Client: The target is a ricin-type beta-trefoil lectin domain protein from Acinetobacter: MPTPMPYPAQTLQQKVKIKTYDGRCVDFSRSNQRSIQTSHCHDGTNQHFIFHPDQSITVQGKCLDVAGKQKHDGAEVIAYTCNGQSNQKWYLDGQRIRSADTGKCLDIYNGKMKMYSCNQNRGQKFSFIAL

The starting nanobody, numbered sequentially along its chain, is: QVQLVESGGGLVQAGGSLRLACIASGRTSSIYAMAWFRQAPGKEREFVAAINWSDGTTYYGESVKGRFTISRDNAKNTVYLQMNRLKPEDTAVYFCAATTIRGAWPFLRNQTDFWGQGTQVTVSS

Backbone model:
């Protein structure tokens, strides 16, 4: 009785556009190479987030990261060198993306990505378009 | 141990519709999400659609969004894929998939625990 076969390594990546409640896209800032923000949707790779089996999410080779491993509401979310730490690990909860470190939710606040305690605000609800 | 059985595949003309069903059996209480993937000859298996088992949140691949609808009937342990406005490029074997890993990315095929045998969908011009 065979078990399901694992796929080759080249098929482990899934590019995803992450849309926000106002029809914009989650966007890695070209101007400062650090900030995660919202912007009009386009096909640039700074809006292509790769979801990985190790719970990391990357954009242009950098990991989504809770800056400074901060645990409070309002903590900044950035793209940073991948280091495997828990503040770079995420899991899906319906339309929410939650930190494996704190269980808090990704939240769009004034066009910037932050961490907040999970709630019902539209800023915590994302749509995912697998490319 | 979860078993998945697909049905509803067949031959259809472009512009037509088909409805796939996938019935889960076995340890179905452990299912976190169910999904459809498809594989055309010579291509990698690609994500089509998924649904979270508890809250019904749905996820779609870009090529099918707006044309396909995933839905569930938890009482029957069944997931459906309604496929509308079919195109020849939708021709593939469609696989039902299930994951028991809580918090998994249902659009990643390597986080899938269980697969069905697949059902052929052929769209002619």
């Amino acid at each position: 009785m065979p078990t399901p076969m694992p796929y080759p390594a080249q098929t482990l990546q899934q590019k995803v556009k992450i849309k926000t409640y106002d029809g914009r896209c989650v966007d890695f800032s070209r101007s400062n190479q650090r900030s995660i923000q919202t912007s009009h949707c386009h096909d640039g790779t700074n809006q292509h987030f790769i979801f990985h089996p190790d719970q990391s999410i990357t954009v242009q080779g950098k990991c989504l990261d809770v800056a400074g491993k901060q645990k409070h509401d309002g903590a900044e979310v950035i793209a940073y060198t991948c280091n495997g730490q828990s503040n770079q690990k995420w899991y899906l909860d319906g339309q929410r993306i939650r930190s494996a470190d704190t269980g808090k939710c990704l939240d769009i606040y004034n066009g910037k990505m932050k961490m907040y305690s999970c709630n019902q605000n539209r800023g915590q609800k994302f749509s995912f378009i697998a490319l | 141990q979860v078993q998945l059985v697909e049905s509803g595949g067949g031959l259809v003309q472009a512009g037509g519709s088909l409805r796939l069903a996938c019935i889960a059996s076995g340890r179905t209480s452990s299912i976190y999400a169910m999904a459809w993937f498809r594989q055309a000859p010579g291509k990698e298996r690609e994500f089509v659609a998924a649904i979270n088992w508890s809250d019904g949140t749905t996820y779609y691949g870009e090529s099918v969004k707006g044309r396909f609808t995933i839905s569930r009937d938890n009482a029957k342990n069944t997931v459906y894929l309604q496929m509308n406005r079919l195109k020849p490029e939708d021709t593939a074997v469609y696989f039902c998939a299930a994951t028991t890993i809580r918090g998994a990315w249902p659009f990643l095929r390597n986080q899938t625990d269980f697969w069905g045998q697949g059902t052929q969908v052929t769209v002619s011009s």

How does it sit?

Consultant: All structures and binding effects here come from computation, not experiment. The nanobody's CDR3 lays Trp105, Phe107 and Leu108 on a largely hydrophobic patch around target Phe51 and Leu92. Its Tyr32 and Gly103 hydrogen-bond to the backbone of that leucine, while its framework meets target Ile129 through Leu131.

Client: The first trial changes nanobody arginine 109 to phenylalanine and phenylalanine 114 to glutamate. True or false: it binds less tightly.

Consultant: True, as predicted, so the starting design remains our reference, the best so far. Arg109 only grazes target Thr11, and Phe114 has no stable target contact. The variant cannot be placed reliably, and the contacts leave the loss unexplained.

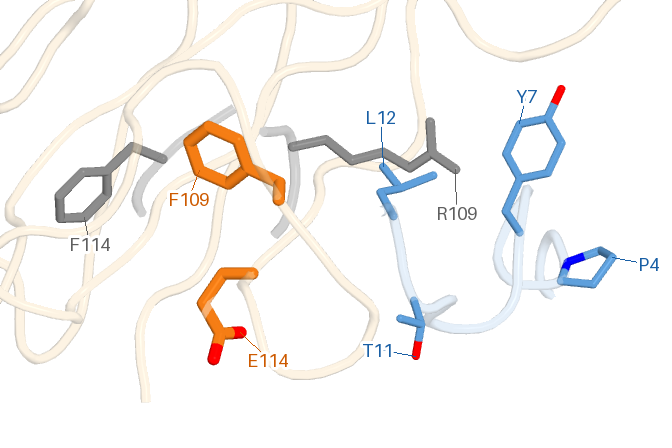
Arginine 109 to phenylalanine and phenylalanine 114 to glutamate near target Tyr7 and Thr11, with old side chains gray, new ones orange and target residues blue. The close-ups each come from a single predicted structure, whose polar contacts are dashed; a bond that most other predictions lack is treated as absent in the text.

Client: Do alanine 104 to serine and tryptophan 105 to glutamine favour or disfavour binding?

Consultant: They strongly disfavour predicted binding. Trp105 lies against target Phe51, Ile57, Trp90, Tyr91 and Leu92, whereas Ala104 just brushes Leu92. No dependable pose emerges. Polar glutamine probably covers that patch poorly, though serine may contribute.

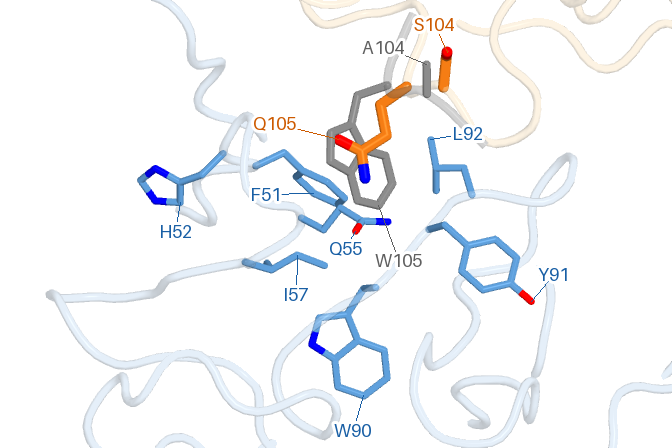
Alanine 104 to serine and tryptophan 105 to glutamine, near target Phe51 and Leu92.

Client: Do alanine 104 to glycine and asparagine 110 to serine do anything at all?

Consultant: Yes, they strengthen predicted binding, and this becomes the reference. Position 104 still skims target Leu92, and Ser110 meets target Leu12 as asparagine does, so the contacts don't explain the gain.

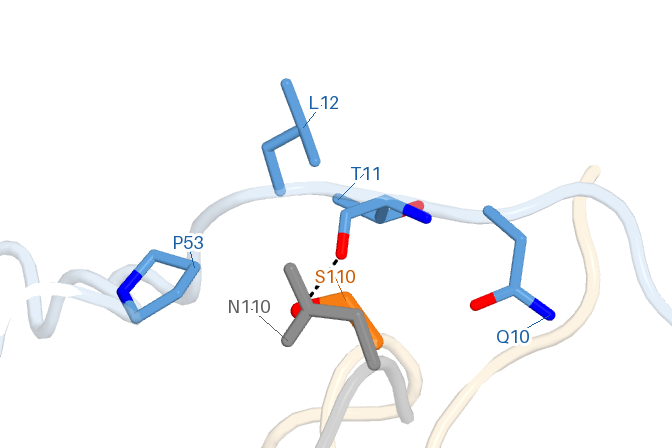
Asparagine 110 to serine, near target Leu12 and Pro53.

Client: With tryptophan 105 to phenylalanine and arginine 109 to isoleucine, does it hold on more tightly?

Consultant: Seemingly yes, in the model, and both mutations carry forward. Phe105 keeps an aromatic ring on the patch, giving up target Ile57 and a hydrogen bond to the His52 backbone while reaching Gln55. Position 109 moves from target Thr11 to Tyr7, whose ring may suit nonpolar isoleucine. Neither mutation can take the credit alone.

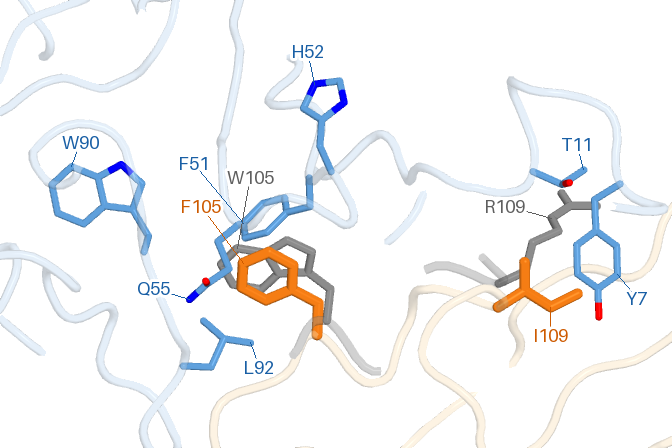
Tryptophan 105 to phenylalanine and arginine 109 to isoleucine, near target Phe51 and Tyr7.

Client: True or false: glycine 103 to phenylalanine loosens binding relative to the reference.

Consultant: True, and the predicted loss is large. Gly103 makes a backbone-to-backbone hydrogen bond with target Leu92. The variant's placement is uncertain, but such a close approach plausibly leaves little room for a ring.

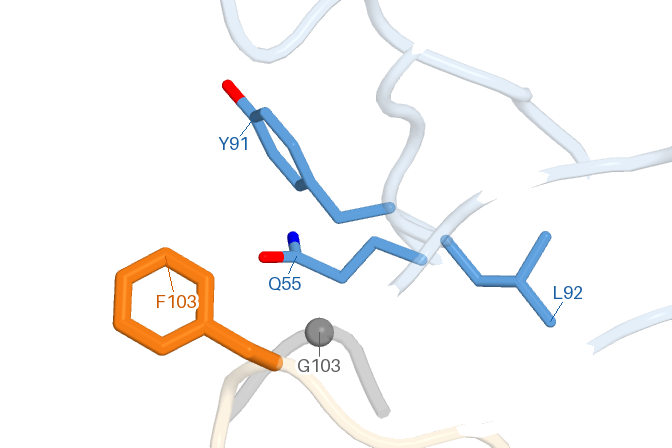
Glycine 103 to phenylalanine, overlaid on the reference pose near target Gln55 and Leu92.

Client: Comment on glycine 103 to methionine with leucine 108 to tyrosine.

Consultant: The pair heavily disfavours computed binding and gives no trustworthy pose. Methionine may disrupt the same backbone bond, while tyrosine may be too large for leucine's place among target Gln14, Phe51 and Pro53.

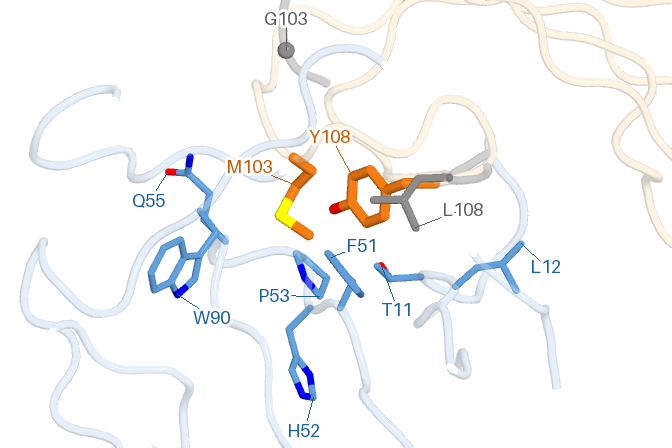
Glycine 103 to methionine and leucine 108 to tyrosine, near target Phe51, Pro53 and Gln55.

Client: Do tyrosine 32 to glutamine and threonine 57 to lysine have any effect?

Consultant: Yes, expected binding weakens greatly. In CDR1, Tyr32 bonds to the target's Leu92 backbone; in CDR2, Thr57 rests on target Gly94 and Gln95. Glutamine might fall short and lysine might crowd that loop, but there is no reliable structure to say.

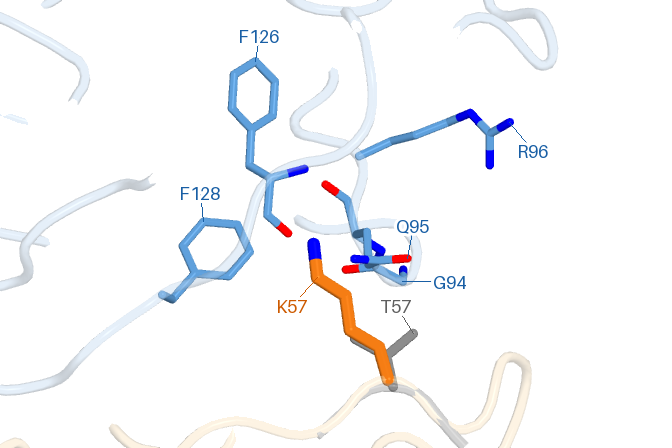
Threonine 57 to lysine, overlaid on the reference pose near target Gly94, Gln95 and Arg96.

Client: Do glycine 103 to arginine and phenylalanine 105 to methionine tighten the grip?

Consultant: Seemingly not; the modelled grip loosens sharply, and the pose is unresolved. Added bulk beside target Leu92 and loss of the ring against target Phe51 and Trp90 could each be responsible.

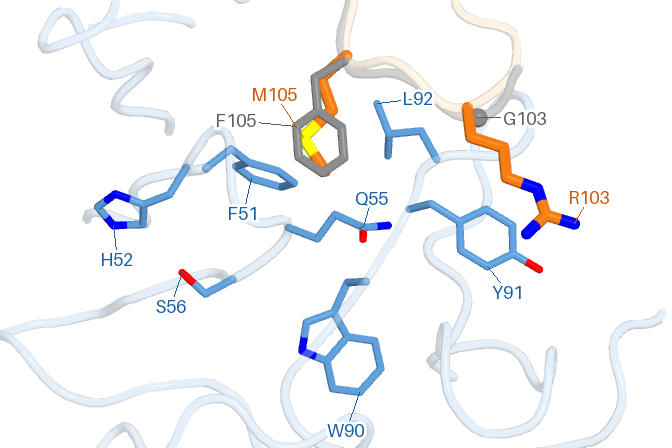
Glycine 103 to arginine and phenylalanine 105 to methionine, near target Phe51, Trp90 and Leu92.

Client: True or false: glycine 104 to proline with phenylalanine 105 to leucine binds less tightly.

Consultant: True, far less tightly by prediction, with no clear placement. Gly104 hardly contacts target Leu92, but proline restricts the backbone and could reshape CDR3. Leucine also offers the patch less surface than phenylalanine.

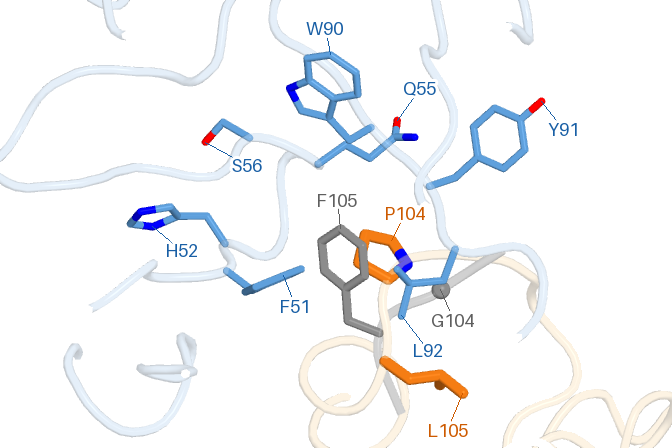
Glycine 104 to proline and phenylalanine 105 to leucine, overlaid on the reference pose near target Phe51 and Leu92.

Client: Do threonine 57 to glutamine and leucine 108 to histidine help or hinder?

Consultant: They severely hinder predicted binding, and the new contacts are unknown. Glutamine may fit less neatly than compact threonine beside target Gly94, and more polar histidine may suit target Phe51 less than leucine does.

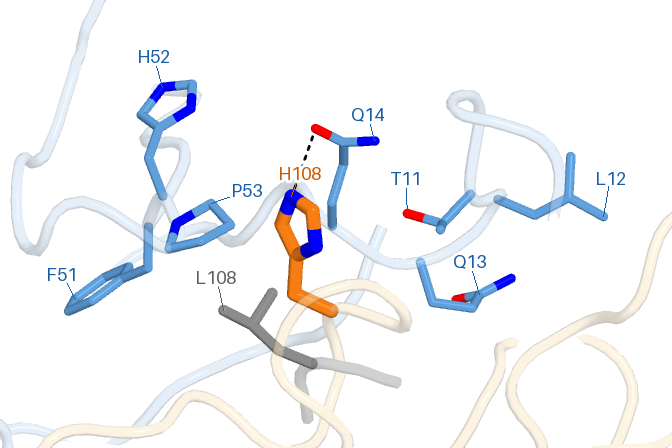
Leucine 108 to histidine, near target Gln14, Phe51 and Pro53.

Client: Does phenylalanine 107 to isoleucine do anything?

Consultant: Yes, it greatly weakens computed binding, leaving no convincing pose. Phe107 spans target Gln14, Val16, Phe51 and Leu92. Isoleucine is hydrophobic too, so the ring's reach and flat shape seem to matter.

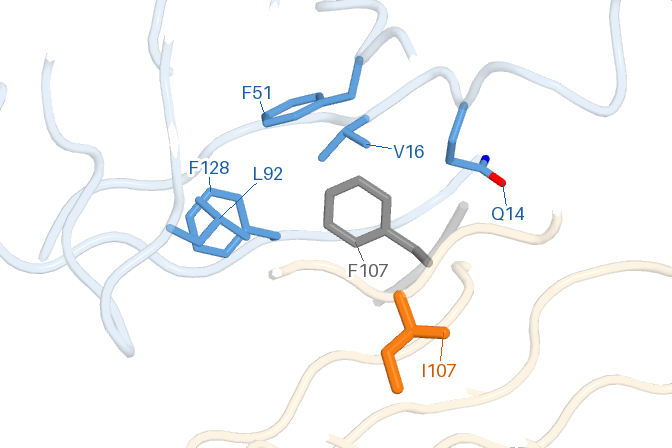
Phenylalanine 107 to isoleucine, overlaid on the reference pose near target Val16 and Phe51.

Client: Does the tyrosine 59 to phenylalanine variant hold on more tightly?

Consultant: Seemingly yes; predicted binding improves, making this the reference. This CDR2 ring stays against target Leu92 and Phe128 but loses its hydrogen bond to the Gly94 backbone. Perhaps that bond does not repay the cost of taking a hydroxyl out of water.

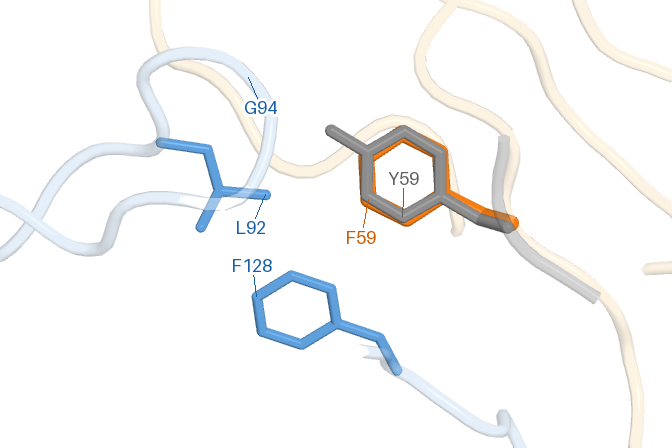
Tyrosine 59 to phenylalanine, near target Leu92, Gly94 and Phe128.

Client: True or false: glycine 103 to phenylalanine with phenylalanine 105 to asparagine weakens binding.

Consultant: True, by a wide computed margin, and no pose is credible. Phe103 is already damaging alone, and small, polar asparagine probably cannot replace a ring against target Phe51, Tyr91 and Leu92.

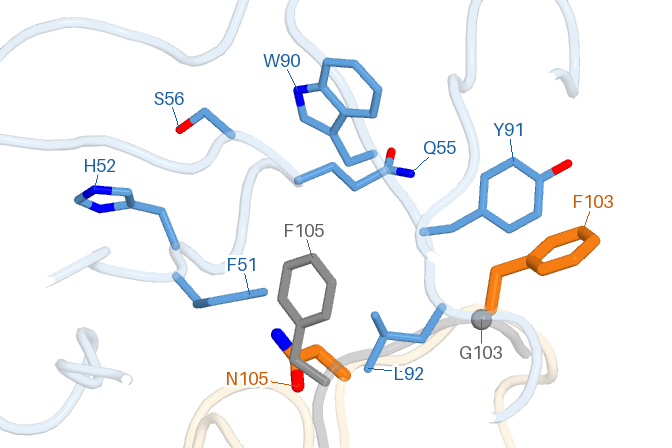
Glycine 103 to phenylalanine and phenylalanine 105 to asparagine, overlaid on the reference pose near target Phe51 and Leu92.

Client: Comment on glycine 104 to alanine with phenylalanine 105 to tryptophan.

Consultant: They strongly favour predicted binding, and both enter the reference. Position 104 still only grazes target Leu92. Tryptophan leaves target Gln55, keeps Phe51, Tyr91 and Leu92, and adds Trp90, Ile97 and Phe128. It also hydrogen-bonds to the Trp90 backbone, which a phenyl ring cannot do. That fuller fit is a likely cause, though the mutations are not separated. Both restore starting residues, which suggests that a mutation in a successful pair need not be the best choice at its position.

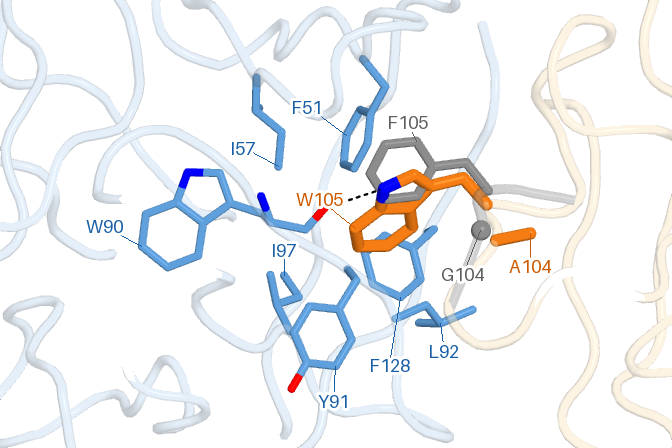
Glycine 104 to alanine and phenylalanine 105 to tryptophan, near target Trp90, Ile97 and Phe128.

Client: Does tryptophan 105 to asparagine matter on its own?

Consultant: Yes, modelled binding falls steeply, with no settled pose. Asparagine can donate a hydrogen bond, but presumably cannot fill the hydrophobic space between target Phe51, Trp90 and Phe128.

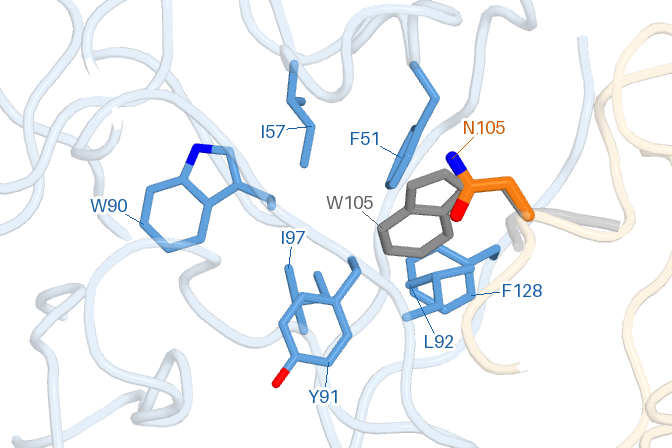
Tryptophan 105 to asparagine, near target Phe51, Trp90 and Phe128.

Client: Is the hold tighter with glycine 103 to phenylalanine and tryptophan 105 to asparagine together?

Consultant: Seemingly not; it is predicted to be far looser, and the placement is doubtful. Each mutation hurts alone, and a ring at 103 apparently cannot cover the patch that Trp105 vacates.

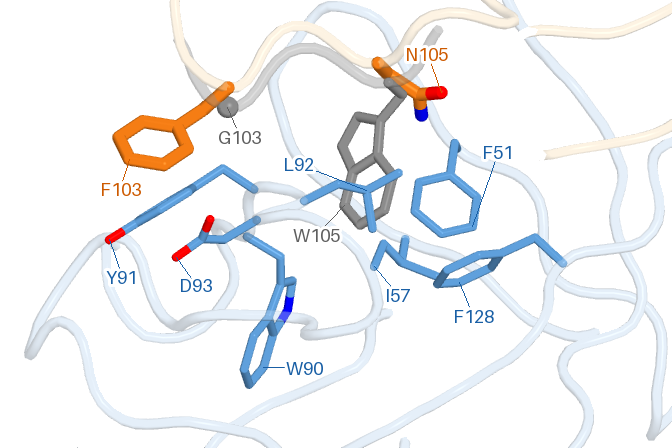
Glycine 103 to phenylalanine and tryptophan 105 to asparagine, near target Trp90 and Leu92.

Client: True or false: phenylalanine 59 to tyrosine with glycine 103 to phenylalanine binds less tightly.

Consultant: True, much less tightly in the prediction. Tyr59 keeps the ring contacts and adds a hydrogen bond to the target's Phe128 backbone. However, Phe103 loses the bond to target Leu92 and leans on Gln55. Nanobody Trp105 loses target Ile97 and Phe128, and its hydrogen bond switches from Trp90 to His52. This suggests that bulk at 103 unseats the tryptophan, though tyrosine may share the blame.

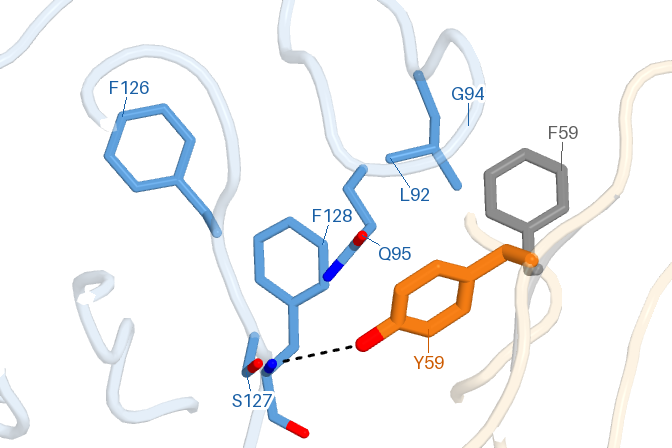
Phenylalanine 59 to tyrosine near target Leu92 and Phe128, with the reference overlaid on the variant's pose.

Client: Do phenylalanine 59 to methionine and isoleucine 109 to leucine favour binding?

Consultant: They are expected to disfavour it greatly, and yield no reliable pose. Flexible methionine may replace the ring poorly against target Leu92 and Phe128, and leucine's different branching may fit target Tyr7 less well.

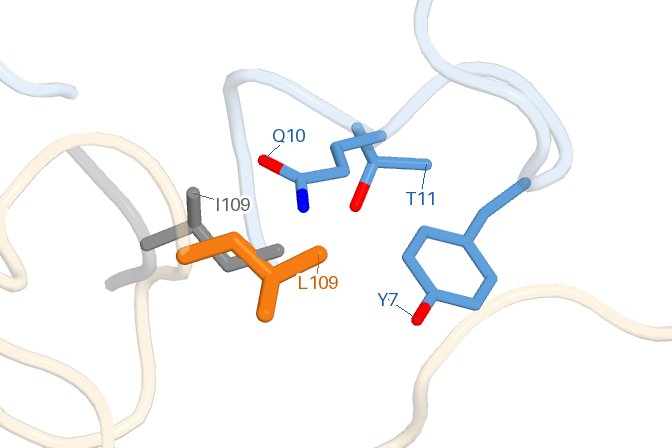
Isoleucine 109 to leucine, near target Tyr7, Gln10 and Thr11.

Client: Which design is best overall?

Consultant: The one whose net mutations are tyrosine 59 to phenylalanine, arginine 109 to isoleucine and asparagine 110 to serine: QVQLVESGGGLVQAGGSLRLACIASGRTSSIYAMAWFRQAPGKEREFVAAINWSDGTTFYGESVKGRFTISRDNAKNTVYLQMNRLKPEDTAVYFCAATTIRGAWPFLISQTDFWGQGTQVTVSS

Its interface is modelled with confidence, and its predicted binding is far better than the starting design's.

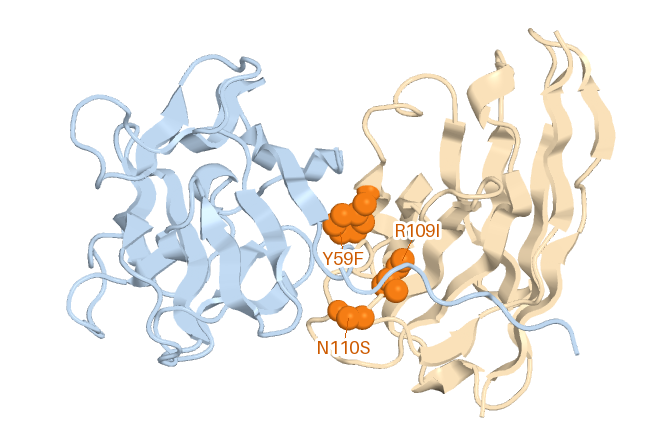
The whole final complex, with the target pale blue, the nanobody pale orange and side chains that differ from the start as orange spheres.

Client: What does this target want from a binder?

Consultant: The predictions favour aromatic rings on the patch around target Phe51, Leu92 and Phe128, supplied by nanobody Trp105, Phe107 and Phe59. They favour glycine at nanobody position 103, whose backbone bonds to target Leu92. Around that core, the best design sets Leu108 against target Phe51, Ile109 against target Tyr7 and small Ser110 against target Pro53. It also keeps hydrogen bonds from its Tyr32 to target Leu92, and from its Tyr60 and Glu62 to target Ala130, though none of these surrounding residues is tested alone.

The clearest things to avoid are bulk at nanobody position 103, a small polar residue at 105 and loss of the ring at 107. In these predictions, the shape of a hydrophobic side chain appears to matter as well as its hydrophobicity.